# Designing a minibinder against the ribonuclease P protein component

The target is the ribonuclease P protein component, the small basic protein that partners the catalytic RNA of bacterial ribonuclease P. The site combines a helix, neighbouring strands and loops, and its chemistry is mixed: many arginines and lysines sit close to greasy and aromatic side chains. A binder must answer positive charge without giving up the contacts that bury oily surface. All structures and binding outcomes here are computed, not measured.

Target sequence: MRHLWVQGRRLRKRADFQILLSEGKSWANRLLVLRARPNGMSTSRVGFSISKRVGNSVIRNRVKRRLREVVRQADLQNGWDLVFVARGPAAQADFQQAQGAAYELLRRARVLCDDRKESE

Starting binder, 74 residues: MKDYKDEVKLPKELVNIVKKVEEKVIKEKLYDNEKVIIDMLKEELKDMSEENKKLFWLFGLPELEALIEAYKEE

Here is the predicted structure of the unmutated complex.
Amino acid sequence: MRHLWVQGRRLRKRADFQILLSEGKSWANRLLVLRARPNGMSTSRVGFSISKRVGNSVIRNRVKRRLREVVRQADLQNGWDLVFVARGPAAQADFQQAQGAAYELLRRARVLCDDRKESE
Amino acid sequence: MKDYKDEVKLPKELVNIVKKVEEKVIKEKLYDNEKVIIDMLKEELKDMSEENKKLFWLFGLPELEALIEAYKEE
């Protein structure tokens, strides 16, 4: 099952975040910030950070887990390093709202697979 | 609250502020003191255009927070 979920890799190393800061492009909406760059690899890696404006550690962990699940379900192209940052209003977002916000950014960054190609 | 229409590449000047403050926060072990971090950023940004200040708070601060979190996870 090639398309199921490609984005199991975690972006965790500070050095990789530093490269993304220097070379990546960003998109934002009310809930989230997405930063992305091509990584030259055969896989994509996804990192998550939760703004302190979101709340205490319990709330931040819940938001992070929700956002990770949203992205896990996304059909991402390979070869991208991505970081999602949850902004303060994400504390009030349910799963569907978080999904809509994340997908909007992923589409604007053009890192989603073409569903039309795969459905044929 | 308006969505940004186009992609943003953070100006090098702002990237350098993120890196400078990241290094100081780590060296001085200030990563749990949000007020001190914000005050440092305000000082670094004080002479920037209003447009660059707004851009930093939207895009630069989240990047700094992500870098600090990654450091603590290492």

The starting binder is modelled with three helices. Helix 1 lies along the target's Leu21, with Glu22 reaching the target's Arg14 and Gln18. Helix 3 supplies most of the rest: Phe59 sits among the target's Ser26, Trp27, Ala28 and Val33, while Leu67 and Ala70 meet the target's Phe17. Acidic residues pair with basic ones, including binder Glu7 with target Lys25, and binder Glu34 and Glu65 with target Arg53. Each mutant below is compared with the parent, the best design so far.

## 1. Glu22Arg, Glu34Gln and Ala70Phe

This mutant changes helix 1 (Glu22Arg), helix 2 (Glu34Gln) and helix 3 (Ala70Phe), and its computed binding goes down sharply. In the parent, Glu22 forms a salt bridge with target Arg14 and a hydrogen bond to Gln18, Glu34 pairs with Arg53, and Ala70 rests on Arg14 and Phe17. The mutant has no trustworthy modelled placement, so its new contacts cannot be read. One likely factor is that Arg22 would bring positive charge towards Arg14, but the three mutations are not separated. The parent stays.

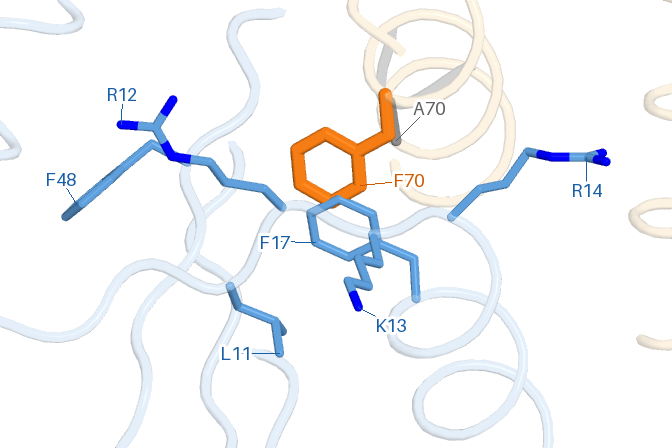
Close-up of Ala70Phe, laid onto the earlier design's pose, with the old side chain gray, the new one orange and target residues, including Arg14 and Phe17, blue. Only one of the repeated predictions is pictured each time, with dashes for its possible hydrogen bonds; the discussion ignores those that don't recur across predictions.

## 2. Leu67Glu

Leu67Glu, a single mutation in helix 3, scores far below the parent. Leu67 lies against target Phe17 and Gln18 in the parent; the model offers no reliable position for the mutant. Replacing an oily side chain with a charged one beside Phe17 probably costs favourable burial. The parent is kept.

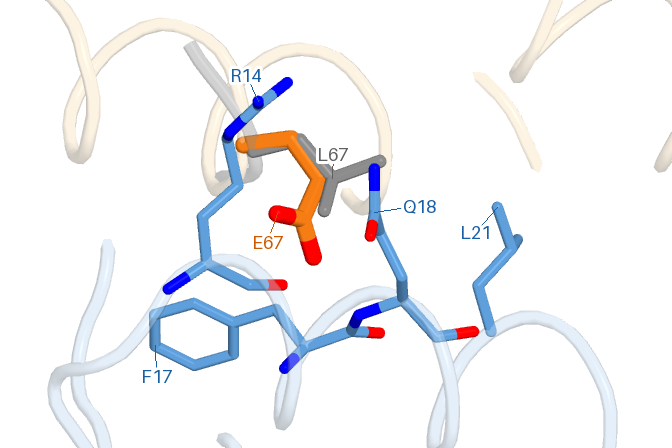
Close-up of Leu67Glu, laid onto the earlier design's pose, near target Phe17 and Gln18.

## 3. Asp3Leu and Lys19Arg

With Asp3Leu in the N-terminal loop and Lys19Arg in helix 1, predicted binding is improved, and both mutations carry forward. Asp3 touches target Asn29 and sits near the like-charged Glu104; Leu3 has no steady target contact. Position 19 keeps its contact with target Leu21, gains one with Gln18 and loses a hydrogen bond to Ser22. Relief of the repulsion near Glu104 may help, though the two mutations cannot be ranked against each other. Elsewhere, binder Lys9 now meets target Glu23, and binder Val15 reaches Ser22.

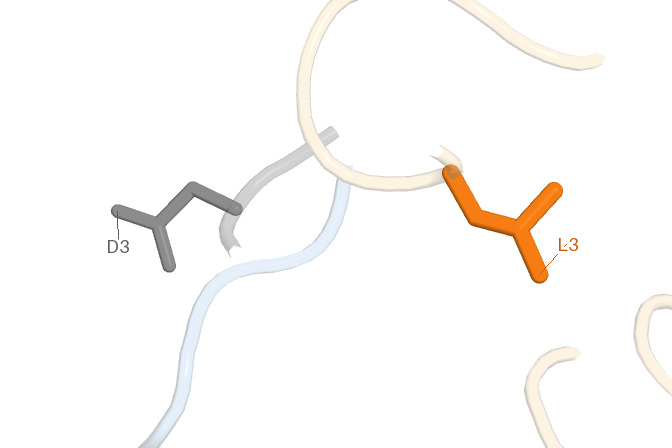
Close-up of Asp3Leu, with the old binder laid onto the new pose and no target residue close enough to be drawn.

## 4. Glu7Gln and Ile26Trp

The next mutant joins Glu7Gln, in the N-terminal loop, to Ile26Trp, in helix 1. Computed binding goes down by a large margin. In the parent, Glu7 lies against target Lys25 and Trp27 and forms a salt bridge with Lys25, while Ile26 only grazes Arg14. No dependable pose emerges for the mutant. Neutral Gln7 cannot supply the charge for that salt bridge, a plausible part of the loss, but Ile26Trp may matter too. Neither mutation is retained.

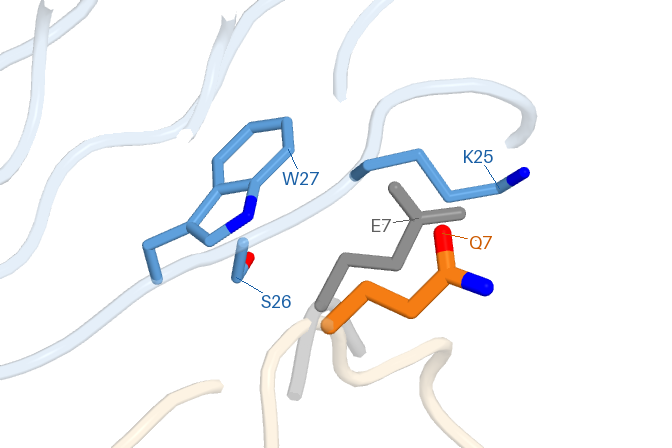
Close-up of Glu7Gln near target Lys25, Ser26 and Trp27.

## 5. Ile26Gln

Changing helix 1 by Ile26Gln alone leaves the design scoring far below its parent. Ile26 makes only a marginal contact with target Arg14, and the mutant's placement is too uncertain to show what replaces it. The size of the drop is not explained by so slight a contact. Ile26 remains.

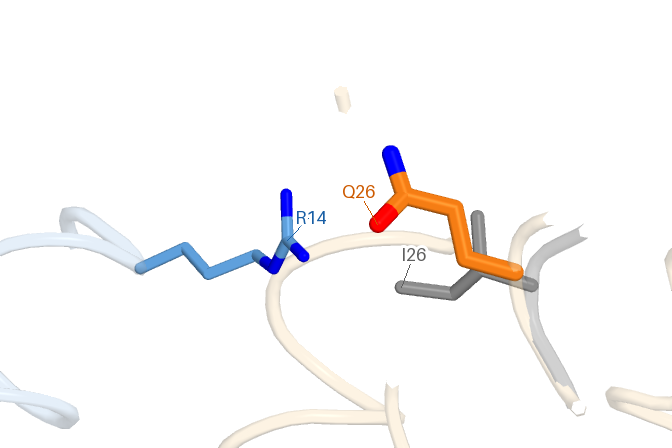
Close-up of Ile26Gln, laid onto the earlier design's pose, near target Arg14.

## 6. Phe59Ser

For Phe59Ser, a single mutation in helix 3, predicted binding is greatly reduced. Phe59 fills the space beside target Ser26, Trp27, Ala28 and Val33. Ser59 instead forms a hydrogen bond to Arg35, and the binder shifts. Contacts from binder Lys9, Val15 and Leu58 to target Glu23, Ser22 and Arg87 disappear as well. A small polar side chain probably cannot replace the oily, aromatic surface of phenylalanine here. The parent keeps Phe59.

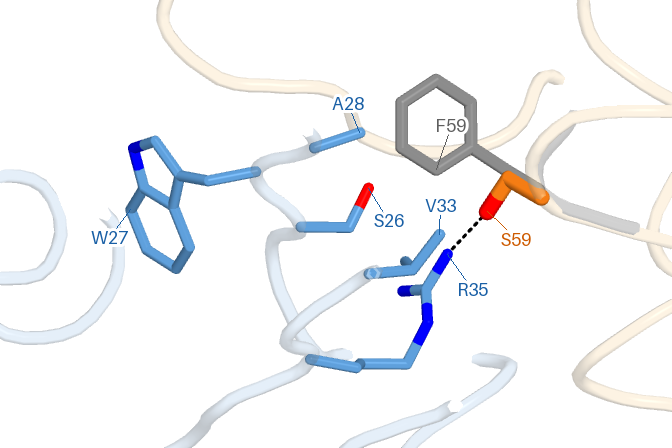
Close-up of Phe59Ser near target Ser26, Trp27, Ala28, Val33 and Arg35.

## 7. Ala66Val

Ala66Val adds a little bulk to helix 3, and computed binding goes up. Ala66 already touches target Phe17; Val66 keeps that contact and also reaches Val83. Binder Glu69 gains a hydrogen bond to target Ser49. The larger hydrophobic side chain likely suits the neighbouring Phe17 and Val83. As this is the only mutation, the gain belongs to it, and Val66 enters the parent.

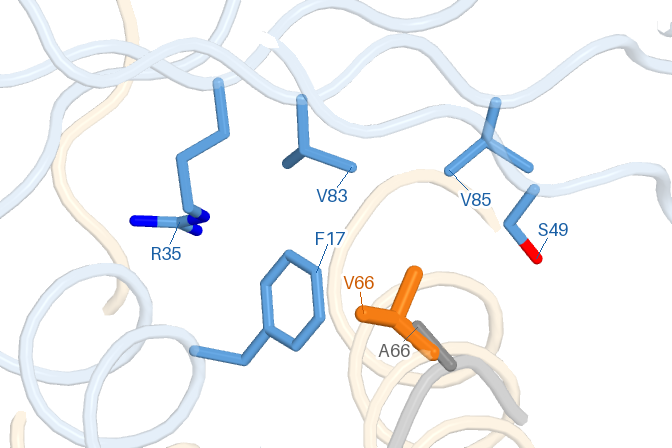
Close-up of Ala66Val near target Phe17, Val83 and neighbouring residues.

## 8. Tyr31Phe and Tyr71Glu

This pair, Tyr31Phe in the loop after helix 1 and Tyr71Glu in helix 3, scores far below the parent. Tyr31 has no steady target contact, and Phe31 merely grazes Lys52. Tyr71 lies against target Arg14, whereas Glu71 forms a salt bridge with it. The new charge pairing evidently does not rescue the design; losing the broad aromatic surface against Arg14 may be the cost. Both tyrosines stay.

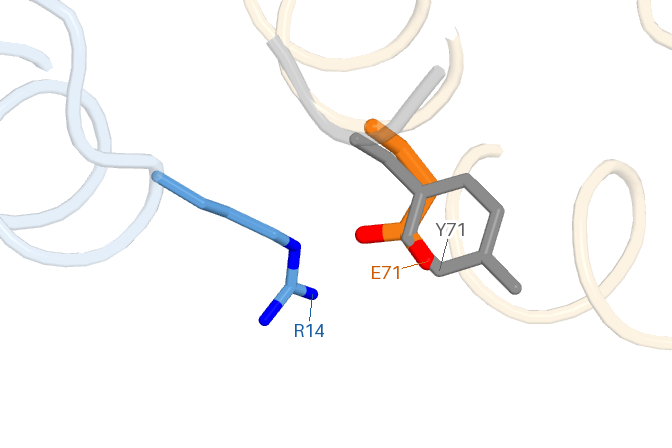
Close-up of Tyr71Glu near target Arg14.

## 9. Leu3Ser, Glu69Ala and Glu74Arg

Here Leu3Ser in the N-terminal loop joins Glu69Ala in helix 3 and Glu74Arg at the C-terminal end, and predicted binding is heavily reduced. Position 3 has no steady target contact before or after. Glu69 gives up its hydrogen bond to target Ser49 and its salt bridge with Lys64, leaving Ala69 with a faint touch on Ser49. Glu74's slight contact with Arg14 also vanishes. Binder Asp32 gains a salt bridge with Lys52, without offsetting the drop. Lost negative charge may contribute, but the mutations are not isolated. None is adopted.

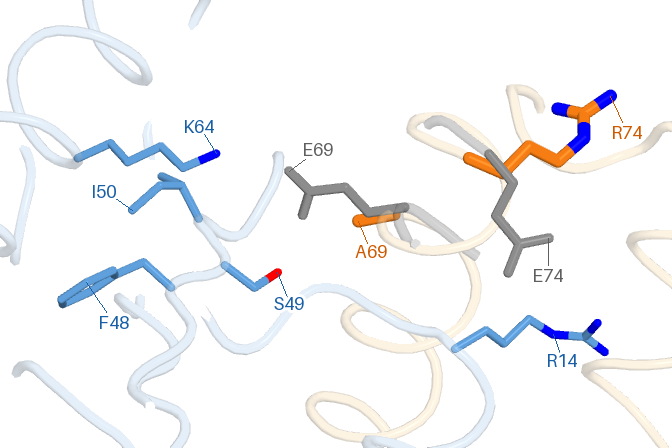
Close-up of Glu69Ala and Glu74Arg near target Arg14, Ser49 and Lys64.

## 10. Leu3Tyr

With Leu3Tyr as the only mutation, predicted binding is essentially unchanged. Neither Leu3 nor Tyr3, in the N-terminal loop, holds a steady contact with the target, which fits the flat result. The parent retains Leu3.

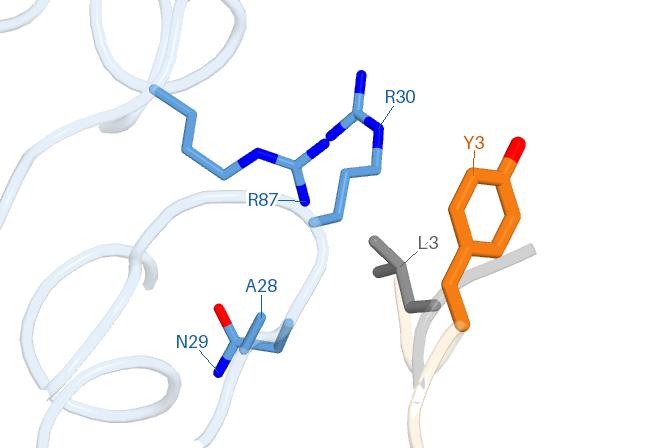
Close-up of Leu3Tyr near target Ala28, Asn29, Arg30 and Arg87.

## 11. Glu65Ala and Ala70Leu

Two helix 3 mutations, Glu65Ala and Ala70Leu, together send computed binding far down. Glu65 forms a salt bridge with target Arg53 that Ala65 cannot make. Leu70 keeps the contacts of Ala70 with Arg14 and Phe17 and adds Arg12. Nearby, binder Val66 exchanges Val83 for Ser49, and Leu67 also touches Arg14. More contact at position 70 therefore does not bring a better prediction. The missing charge at position 65 is one possible reason, but the pair remains unresolved. The parent is unaltered.

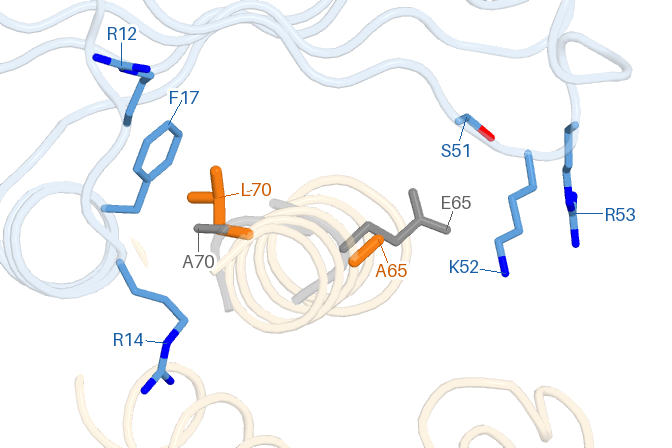
Close-up of Glu65Ala and Ala70Leu near target Arg12, Arg14, Phe17 and Arg53.

## 12. Glu7Leu, Ile26Asp and Phe59Val

This mutant combines Glu7Leu in the N-terminal loop, Ile26Asp in helix 1 and Phe59Val in helix 3; it scores far below the parent. The parent's Glu7 pairs with target Lys25 and touches Trp27, Ile26 rests on Arg14, and Phe59 sits among Ser26, Trp27, Ala28 and Val33. The mutant's pose is too unsure for its contacts to be read. Val59 is hydrophobic but smaller and not aromatic, so it may fill the Phe59 site poorly. The shares of the three mutations are unknown, and all are dropped.

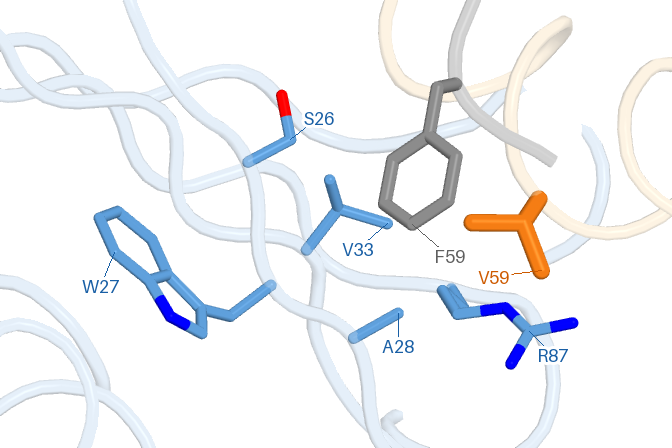
Close-up of Phe59Val, laid onto the earlier design's pose, near target Ser26, Trp27, Ala28, Val33 and Arg87.

## 13. Leu3Tyr, Leu58Ile and Glu63Met

Leu3Tyr returns in the N-terminal loop, now with Leu58Ile and Glu63Met in helix 3, and predicted binding is improved. All three become part of the parent. Tyr3 still lacks a steady target contact. Leu58 rests on target Ala28; Ile58 only brushes Ala28, Val33 and Arg87. Met63 keeps the contacts of Glu63 with Leu21 and Arg35 but loses the salt bridge with Arg35. Binder Val8 also gains contact with Ser26. An oily methionine may suit Leu21 better than a charged glutamate, though Leu58Ile could share the credit.

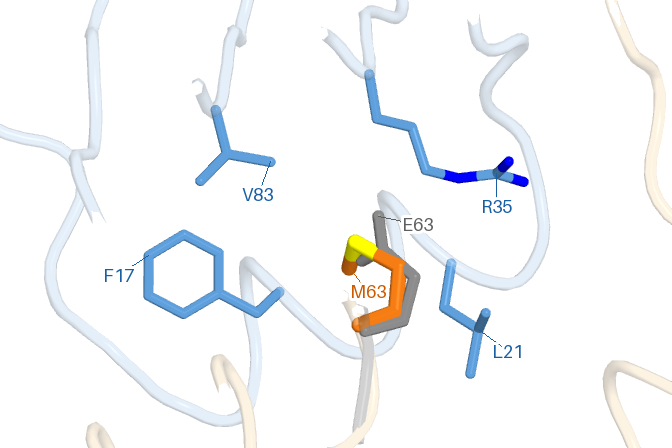
Close-up of Glu63Met near target Phe17, Leu21, Arg35 and Val83.

## 14. Asp6Gly, Leu41Val and Leu55Ile

For Asp6Gly in the N-terminal loop, Leu41Val in helix 2 and Leu55Ile in helix 3, computed binding holds level. Asp6 and Gly6 both make only faint contacts with target Trp27 and Arg108, Gly6 also brushing Ser26. Positions 41 and 55 have no steady target contact in either version. Binder Lys9 gains a contact with Lys25 while Val8 loses Ser26. These small exchanges fit a flat outcome, and the parent is retained.

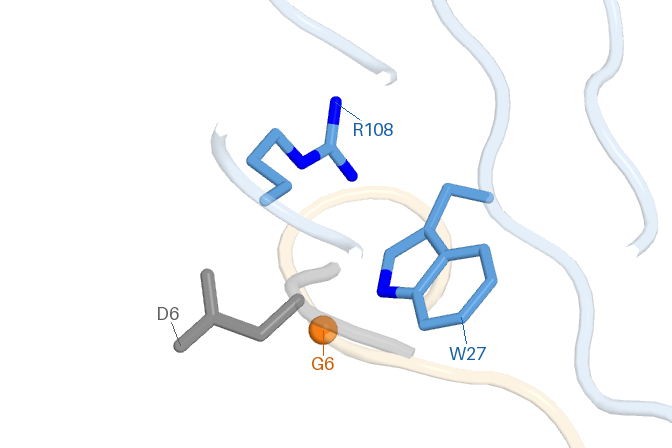
Close-up of Asp6Gly near target Trp27 and Arg108.

## 15. Glu7Asp, Arg19Glu and Glu65Arg

Glu7Asp in the N-terminal loop, Arg19Glu in helix 1 and Glu65Arg in helix 3 make a mutant whose predicted binding is severely reduced. The parent's Glu7 pairs with target Lys25, Arg19 lies on Gln18 and Leu21, and Glu65 pairs with Arg53. No reliable pose shows what follows. Arg65 would place positive charge near Arg53, a likely penalty, but the mutations are not separated. The parent keeps all three residues.

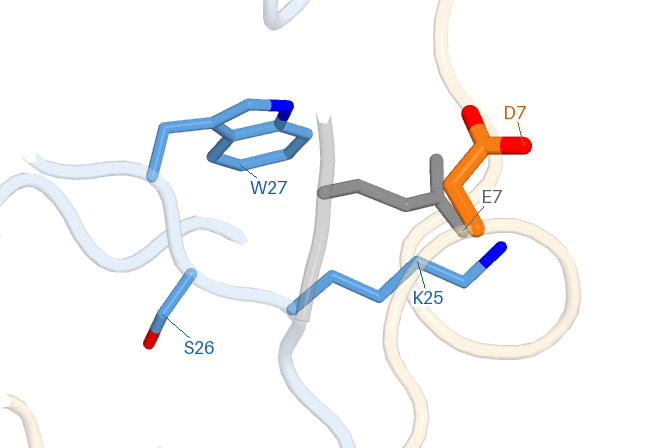
Close-up of Glu7Asp, laid onto the earlier design's pose, near target Lys25, Ser26 and Trp27.

## 16. Tyr31Glu and Asp47Asn

Tyr31Glu and Asp47Asn, both in loops, leave predicted binding unchanged. Tyr31 barely reaches target Lys52, and Glu31 makes no steady contact; position 47 has none before or after. Binder Glu74 gains a salt bridge with Arg14, yet no clear benefit follows. The parent goes on without these mutations.

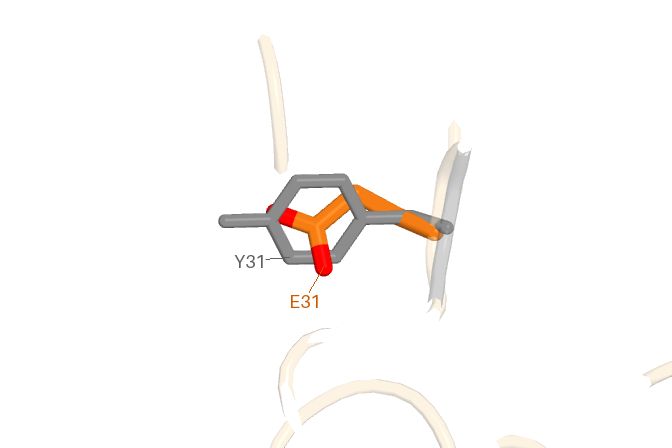
Close-up of Tyr31Glu, with no target residue close enough to be drawn.

## 17. Arg19Gln, Glu69Ile and Tyr71Asp

Combining Arg19Gln in helix 1 with Glu69Ile and Tyr71Asp in helix 3 gives a mutant scoring far below the parent. Gln19 keeps contact with target Leu21 and forms a hydrogen bond to Gln18. Ile69 loses the hydrogen bond to Ser49 and the salt bridge with Lys64, retaining only a light touch on Ser49. Asp71 still contacts Arg14. The lost charge pairing at position 69 may weigh most, but no single mutation can be blamed. All are set aside.

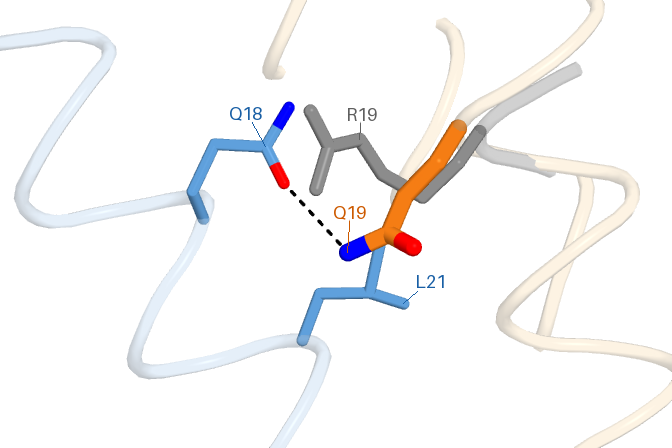
Close-up of Arg19Gln near target Gln18 and Leu21.

## 18. Asp6Gly, Glu50Lys and Leu55Ile

Asp6Gly in the N-terminal loop, with Glu50Lys and Leu55Ile in helix 3, scores neither above nor below the parent in any meaningful way. Gly6 again makes only faint contacts, and positions 50 and 55 lack steady ones in both versions. Binder Leu10 gains target Arg35 as Val8 loses Ser26. With so little changed at the interface, a level result is unsurprising. The parent stands.

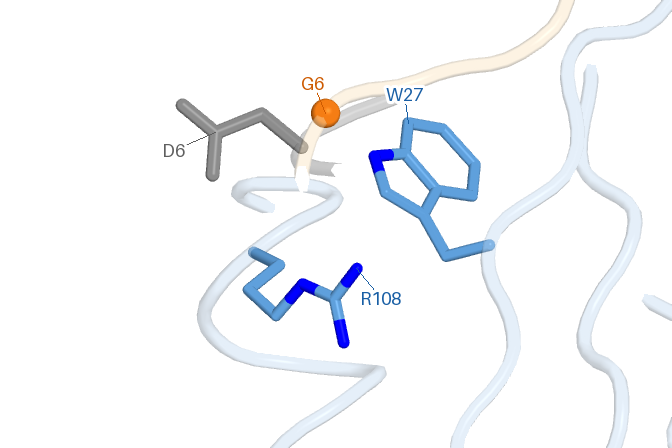
Close-up of Asp6Gly near target Trp27 and Arg108.

## The best design

The best design is the mutant from trial 13. It differs from the start by Asp3Tyr, Lys19Arg, Leu58Ile, Glu63Met and Ala66Val, and its computed binding is far above the start's.

Final binder: MKYYKDEVKLPKELVNIVRKVEEKVIKEKLYDNEKVIIDMLKEELKDMSEENKKLFWIFGLPMLEVLIEAYKEE

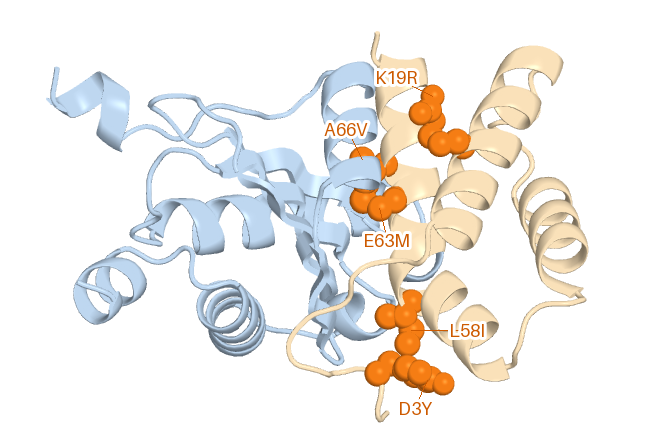
The whole final complex, with the target pale blue, the binder pale orange and the side chains that differ from the start shown as orange spheres.

## What this target wants from a binder

The predictions favor an oily core on helix 3. The clearest evidence concerns Phe59 and Leu67: a lone change to serine at 59, or to glutamate at 67, is enough for a large predicted loss. Position 59 appears to need a large aromatic side chain, and position 67 a hydrophobic one. At position 66, valine is preferred to alanine against target Phe17 and Val83. Methionine at 63 is promising beside Leu21, but its gain arrives with other mutations.

Around this core, the predictions favor keeping acids that face the target's basic residues: Glu7 for Lys25, Glu22 for Arg14, Glu34 and Glu65 for Arg53, and Glu69 for Lys64. Every mutant altering one of them is predicted to do far worse, but always alongside other mutations, so their individual weights remain open. Charge alone is not a sufficient rule: Glu7Asp keeps its charge in a failing combination, and Tyr71Glu gains a salt bridge in another. Tyrosine looks preferable at 71.

Ile26 is best left alone; glutamine by itself is costly there, for reasons its faint contact does not reveal. Ala70 is also safer kept small, since both larger replacements occur in much weaker mutants, though never alone. Arginine at 19 belongs to an improved pair, while glutamine and glutamate there appear only in poor combinations.

Positions 3, 6, 31, 41, 47, 50 and 55 look more permissive for the changes tried, with little steady target contact to lose. The predictions advise against putting polar or charged groups into the Phe59 and Leu67 sites, removing several acids at once, or assuming that an extra contact means stronger binding.